# Mutations at the interface of a minibinder and ribosomal protein uL10

The target is the bacterial large ribosomal subunit protein uL10.

Target sequence: MKKSEKPLFVQNLTEHLKTATSFVLVDYTGLTVKMQQELKKRLREIGADMSIVKNTLFKRAGVEAKVSEETLSDTVLSGPTALVITENDPIAPLQILHKFAKEFELPHFKVGIIDGSFRDKLALEKLATLPSKEILYAQTVGALASPMYGLVSTLQGNIQKLLYILKEKSRMTG

Starting binder sequence: SRRRLARVLSGAARELRELRDVLYPEDIREAIRIMERMFEEGADDPEIFVELNMELIDILYKIIIRLQ

Predicted complex (target, then binder):
């Protein structure tokens, strides 16, 4: 990036960070250009955008956008950093990143802001294991072709799955 | 049937109320209100049932995220 482009880049990033309710920083060390292109493609399919950011430029934009200090720490903003922003489902990008990392061992979560709240690497990893909301919706919509019994069975299955997760997480937090 | 639906919804409501010490009361109340509408409005209307089921998925999902 040319020096003359940095002020505009910081300004645009600042505005994007101000409007985003959720974003994630990842360590992209070891990702080849082809792997980065494939990951960007998968993220774009669910309305997320991935871009490589210089740590110093991200910090400048983050300070101006009033991003949490934990996100801007020197331990987070060291080494190769990529930014993943989403406007919609805050969990779907985590699931894509997690699945990609299981397949290729890369990238690794750093930290993120999910629905306005700071989340560390471990919290992001836990959130990435939630069932896909889109799959739960599709199961519900697909049951419209069934008698009401099928709709109640779908309700029961979805609720049991989500309540089980909720009860397990409440025991860990509690 | 309406009886099976009532049983499924009352079980879910009971599990949510058992978590009242960890969950916000407003979240529990919102989820229960959606379930009440599923029984009252959705039992005889599959499209309303599905819409309310998706709303219930939404609120439970938000609660799980918030608990993290």
């Amino acid at each position: 990036m040319k020096k003359s482009e940095k002020p505009l880049f910081v300004q645009n990033l600042t505005e994007h960070l101000k409007t985003a309710t959720s974003f994630v920083l990842v360590d992209y060390t070891g990702l080849t250009v082809k792997m980065q292109q494939e990951l960007k493609k998968r993220l774009r399919e669910i309305g997320a955008d991935m871009s490589i950011v210089k740590n110093t430029l991200f910090k400048r934009a983050g300070v101006e956008a009033k991003v949490s200090e934990e996100t801007l720490s020197d331990t987070v903003l060291s080494g190769p950093t990529a930014l993943v922003i989403t406007e919609n489902d805050p969990i779907a990008p985590l699931q894509i990143l997690h699945k990609f990392a299981k397949e290729f061992e890369l990238p690794h979560f750093k930290v993120g802001i999910i629905d306005g709240s700071f989340r560390d690497k471990l919290a992001l990893e836990k959130l990435a294991t939630l069932p896909s909301k889109e799959i739960l919706y599709a199961q519900t919509v697909g049951a419209l072709a069934s008698p009401m019994y099928g709709l109640v069975s779908t309700l029961q299955g979805n609720i049991q799955k989500l309540l089980y997760i909720l009860k397990e997480k409440s025991r860990m937090t509690g | 049937s309406r009886r099976r639906l009532a049983r499924v919804l009352s079980g879910a409501a009971r599990e949510l109320r058992e978590l009242r010490d960890v969950l916000y009361p407003e979240d529990i109340r919102e989820a229960i209100r959606i379930m009440e509408r599923m029984f009252e409005e959705g039992a005889d209307d599959p499209e309303i049932f599905v819409e309310l089921n998706m709303e219930l998925i939404d609120i439970l999902y938000k609660i799980i995220i918030r608990l993290q």

All structures and binding outcomes described here are computed predictions, not laboratory measurements.

## Helix 1, helix 2 and the C-terminal loop

The A12→Y mutant, altered in helix 1, is a poorer predicted binder than the starting design. Binder A12 rests against target I159, whereas the tyrosine version cannot be placed reliably on the target. The much larger ring may be hard to accommodate in this sequence background, but no dependable structure is available to show why. The starting design remains the template, the best design so far on which each new mutant is built.

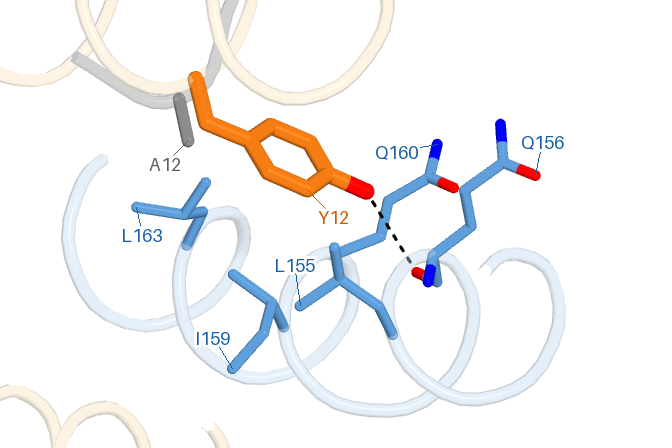
Binder A12→Y beside target Q156, I159, Q160 and L163, with the old side chain in gray, the new one in orange and target residues in blue. These views use one predicted model apiece and draw its polar contacts as dashes; only those that persist from model to model count as bonds in the text.

With M38→I + Q68→T, the modelled interaction gets stronger. In helix 2, isoleucine keeps methionine's hydrophobic contact with target L155, using a less flexible side chain. At the C-terminus, Q68 touches target K126, L127 and K169, while the shorter threonine retains only L127. Elsewhere, binder I57 reaches target N158 and the backbone of binder L67 gains a hydrogen bond to target T173, although binder V8 loses touch with target L155. The end of helix 3 may sit more comfortably, but neither mutation can be credited alone. Both enter the template.

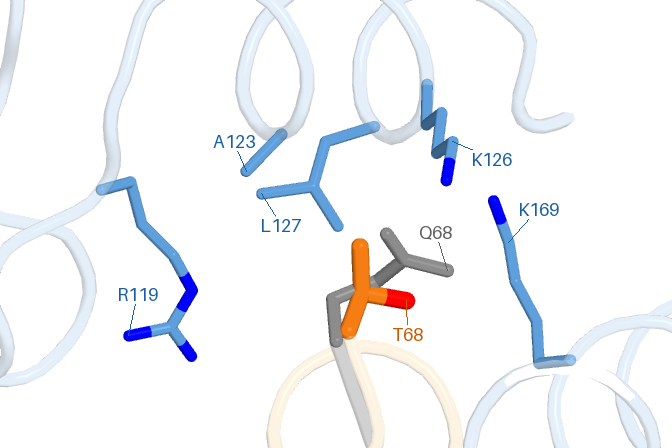
Binder Q68→T with target R119, A123, K126, L127 and K169.

R4→G + P46→L is predicted to bind far worse. In the template, R4 of helix 1 lies against target Y149 and V152 and forms hydrogen bonds with S153, Q156 and the Y149 backbone. Binder P46, in helix 3, touches target L151. The mutant has no trustworthy bound structure. Glycine can supply none of arginine's side-chain interactions and tends to loosen helices, which is a plausible cause, though the leucine may also contribute. The template is unchanged.

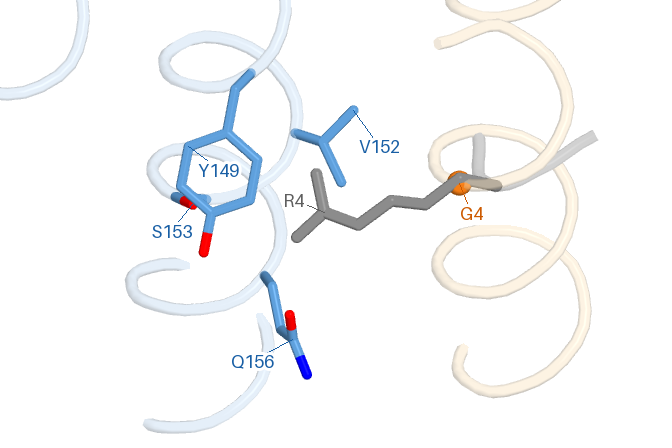
Binder R4→G with target Y149, V152, S153 and Q156.

## The middle of helix 3

N53→E yields a better predicted binder and becomes the template. The asparagine sits against target T140 and L155 without hydrogen bonding to either. Glutamate keeps those contacts and adds hydrogen bonds to target T140 and N158. Its extra length probably brings the carboxylate within reach of these polar groups, which lie amid an otherwise largely hydrophobic surface. In addition, binder V22 gains contact with target S170, and binder A12 eases away from target I159.

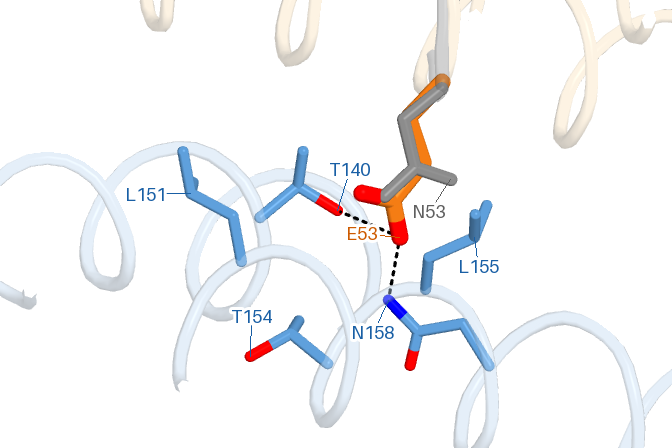
Binder N53→E with target T140, L151, T154, L155 and N158.

At the next position, M54→K weakens the modelled interaction and is dropped. Methionine lies against target Y137, and lysine touches both Y137 and T140. The added contact therefore brings no net benefit. A likely reason is that the aromatic ring suits an uncharged, hydrophobic neighbor, while lysine brings in a charge without forming a salt bridge.

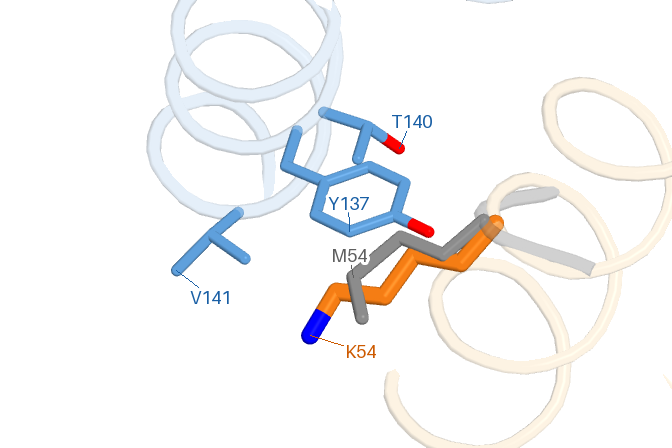
Binder M54→K with target Y137, T140 and V141.

## The C-terminus and the loop after helix 1

V22→I + T68→F leaves predicted binding essentially unchanged. In the loop after helix 1, V22 touches target S170, but isoleucine finds no consistent partner. Phenylalanine extends the reach of position 68 from target L127 to K126, L130 and K169 as well, and binder I57 gains contact with target K133. The changes may offset each other, or each may matter little. The template keeps V22 and T68.

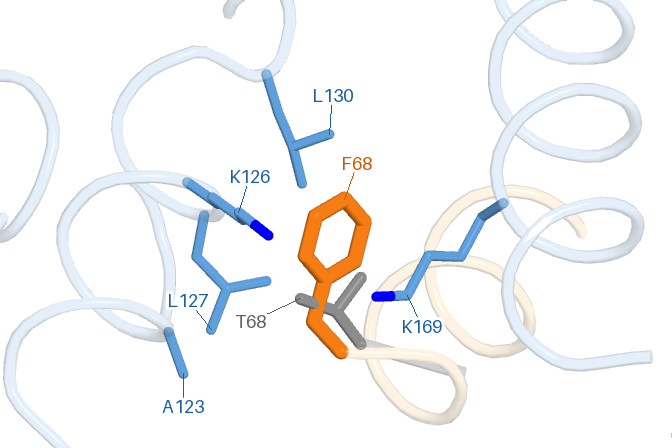
Binder T68→F with target A123, K126, L127, L130 and K169.

The T68→A mutant is predicted to bind worse and is not retained. Alanine touches target L127 just as threonine does, so the contacts do not explain the difference. It may simply cover less of the leucine.

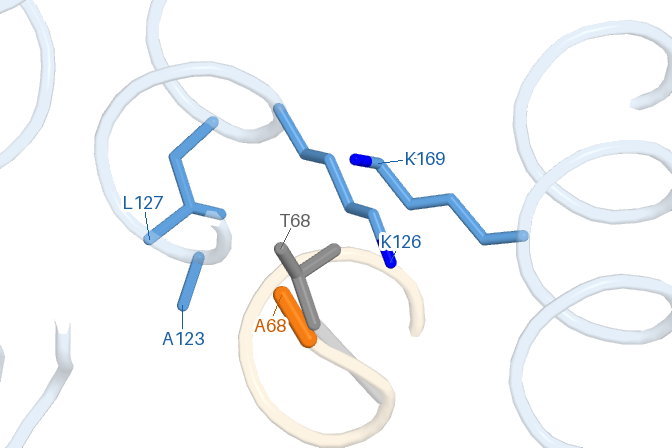
Binder T68→A with target A123, K126, L127 and K169.

For L67→P + T68→Q, the modelled interaction gets weaker. L67, at the end of helix 3, lies against target K169 and S170, whereas proline meets target S117. The restored glutamine leaves target L127 and hydrogen bonds to T173, a different arrangement from the one it has in the starting design. New contacts also join binder A12, V22 and L23 to target I159, T173 and S170, respectively. Proline cannot donate a helical hydrogen bond and may redirect the tail, although its effect is not isolated. Neither mutation is kept.

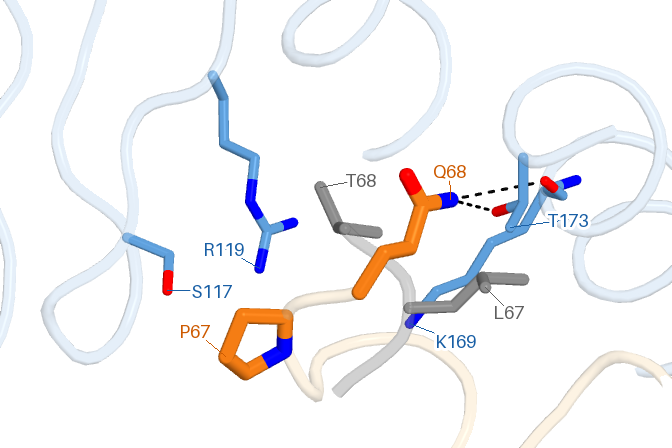
Binder L67→P + T68→Q, with the old binder laid onto the new pose, near target S117, R119, K169 and T173.

## The surfaces around target Q156 and M148

A12→Y + A43→P + I63→M is predicted to bind better, and all three mutations join the template. A12 only grazes target I159 and L163 at this stage. Tyrosine lies against I159, Q160 and L163 and hydrogen bonds to the backbone of target Q156, while binder E15 gives up its contact with L163. In helix 2, proline turns alanine's marginal approach to target M148 into a proper contact. In helix 3, methionine takes over from isoleucine against target L166.

A12→Y alone makes the starting design a poorer predicted binder, so its effect appears to depend on context. Either the accompanying mutations or those already adopted may allow the ring to fit, or the gain may come mainly from the other two changes.

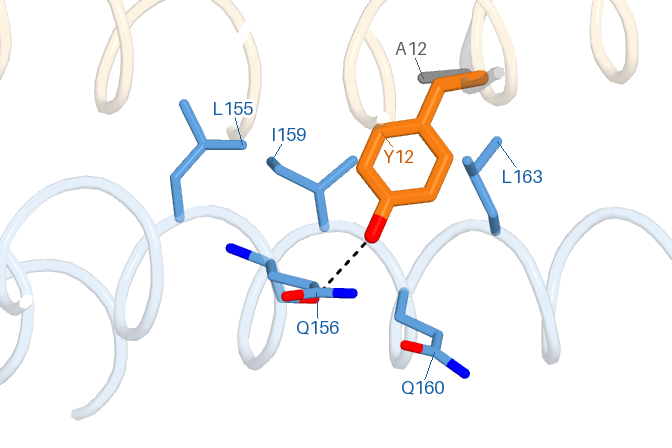
Binder A12→Y with target L155, Q156, I159, Q160 and L163.

The modelled interaction gets stronger with P46→Y + R66→F, and this mutant becomes the template. P46 touches target L151. Tyrosine keeps that contact, lies against target M148 and hydrogen bonds to its backbone, using both its ring and its polar character. Position 66 only brushes target R119 with either side chain, and binder L19 loses contact with target K167. The contacts point to Y46 as the likelier contributor, though removing a positive charge near R119 could also help.

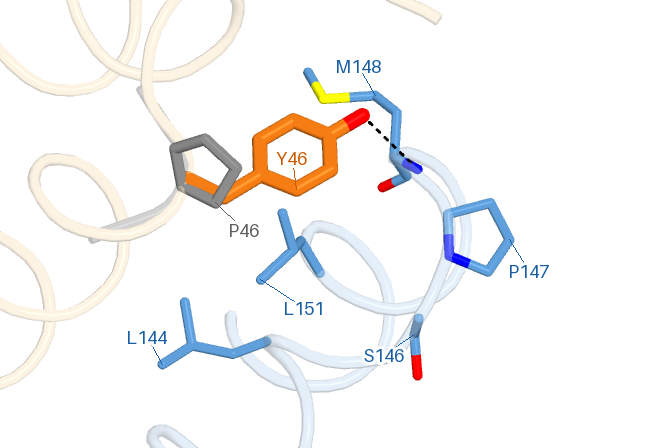
Binder P46→Y with target L144, S146, P147, M148 and L151.

## Contacts along the target helix from M148 to L166

L9→G + M63→F is a much poorer predicted binder and is discarded. In the template, L9 of helix 1 touches target L155, and M63 touches target L166. The mutant's position on the target is uncertain. Glycine removes a hydrophobic side chain and may destabilize the helix, while a rigid phenyl ring may fit poorly where isoleucine and methionine are both accommodated. Either could be responsible.

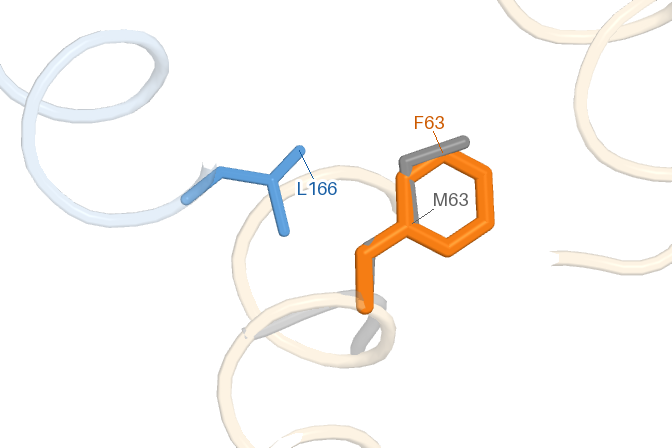
Binder M63→F with target L166.

With E53→A, the modelled interaction becomes far weaker, so the template keeps glutamate. Alanine loses the hydrogen bonds to target T140 and N158 and scarcely reaches T140 or L155. Binder L9 also loses contact with L155, and new contacts from binder M54 to target T140 and V141 do not compensate. Glutamate thus outperforms both asparagine and alanine in single mutants, which suggests that this site rewards a combination of reach and hydrogen-bond acceptors.

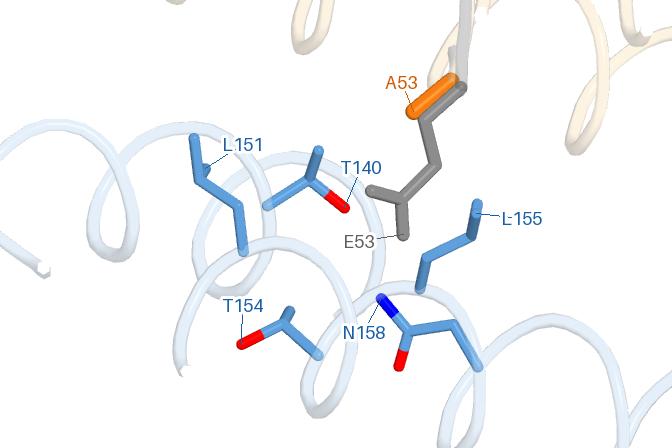
Binder E53→A with target T140, L151, T154, L155 and N158.

E47→Q + L56→I, both in helix 3, is predicted to bind much worse and is set aside. Position 47 remains at the fringe of target L144, and position 56 still touches target I159. Binder E53 gains a hydrogen bond to the target L155 backbone, and binder L60 reaches target L163. However, the hydrogen bonds from binder R4 to target S153 and from the binder L67 backbone to target T173 disappear. The local contacts do not account for so large a drop. Branching close to the backbone in isoleucine, or the lost charge at position 47, might shift how the helices sit.

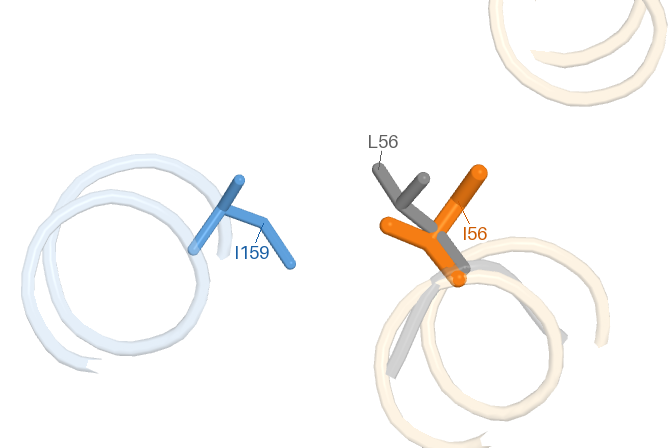
Binder L56→I with target I159.

P43→S + L56→W also gives a far poorer predicted binder, and the template stands. P43 contacts target M148 and L56 contacts target I159, but no reliable complex emerges for the mutant. Serine offers the methionine little hydrophobic surface, and tryptophan may be too bulky for the leucine's space. Both replacements of L56 accompany large losses, although neither is tested alone.

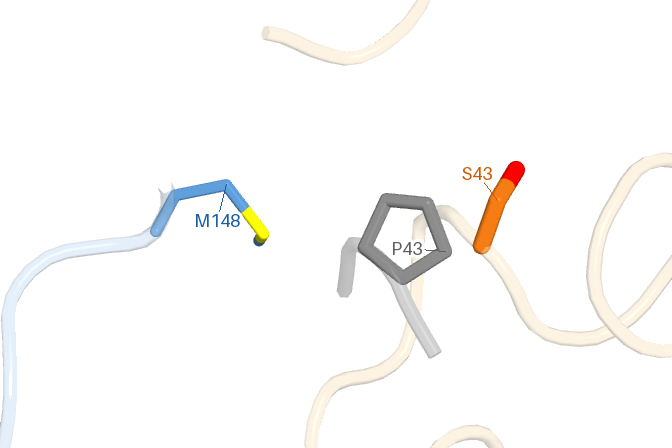
Binder P43→S with target M148.

For R4→L + L9→R, the modelled interaction gets much weaker, and neither mutation is adopted. R4 touches target Y149 and V152 and hydrogen bonds to S153 and Q156, while L9 rests on target L155. The mutant lacks a dependable binding mode. The exchange plausibly mismatches both sites, since leucine's side chain cannot form hydrogen bonds and arginine puts a charge beside a hydrophobic partner.

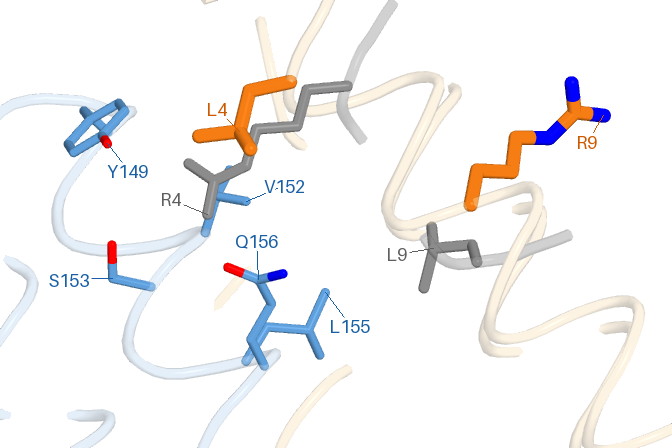
Binder R4→L + L9→R with target Y149, V152, S153, L155 and Q156.

## The assembled interface

The best design carries A12→Y + M38→I + A43→P + P46→Y + N53→E + I63→M + R66→F + Q68→T. It is predicted to bind far better than the starting design, and its interface is modelled with confidence.

Final binder sequence: SRRRLARVLSGYARELRELRDVLYPEDIREAIRIMERIFEEGPDDYEIFVELEMELIDILYKMIIFLT

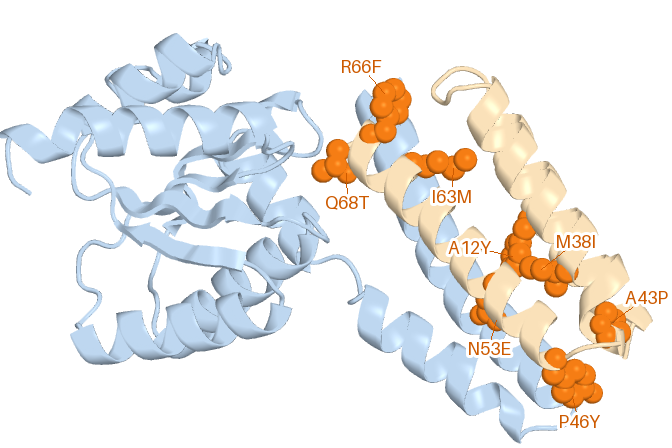
The whole final complex, with the target in pale blue, the binder in pale orange and side chains that differ from the start as orange spheres.

The predictions favor a broad hydrophobic face with well-placed polar groups. Binder L9, I38 and F49 meet target L155, L56 and L60 meet I159, and L19, L23, M63 and I64 meet L166. Binder V50, M54 and I57 cover the target helix bearing L136, Y137 and T140, while Y61 and I65 reach target I91. Salt bridges link binder E15 to target K167 and binder D58 to target K133. Many of these positions are never mutated, so their roles rest on the modelled structure alone.

The clearest preference is for glutamate at binder position 53, hydrogen bonding to target T140 and N158. Single mutants also favor methionine over lysine at position 54 and threonine over alanine at 68. Combined mutants support arginine at 4 for target S153 and Q156, leucine at 9 and 56, and proline at 43 with tyrosine at 46 around target M148. Tyrosine at 12 suits the surface around target Q156 and I159, but only in a compatible background.

The predictions argue against shortening binder E53 or placing a positive charge at position 54. Less directly, they disfavor glycine at 4 or 9, a charge at 9, proline at 67, and bulky rings at 56 or 63. Extra contacts alone do not ensure better predicted binding, and the favored side chains appear to be those that match their target partners in both size and polarity.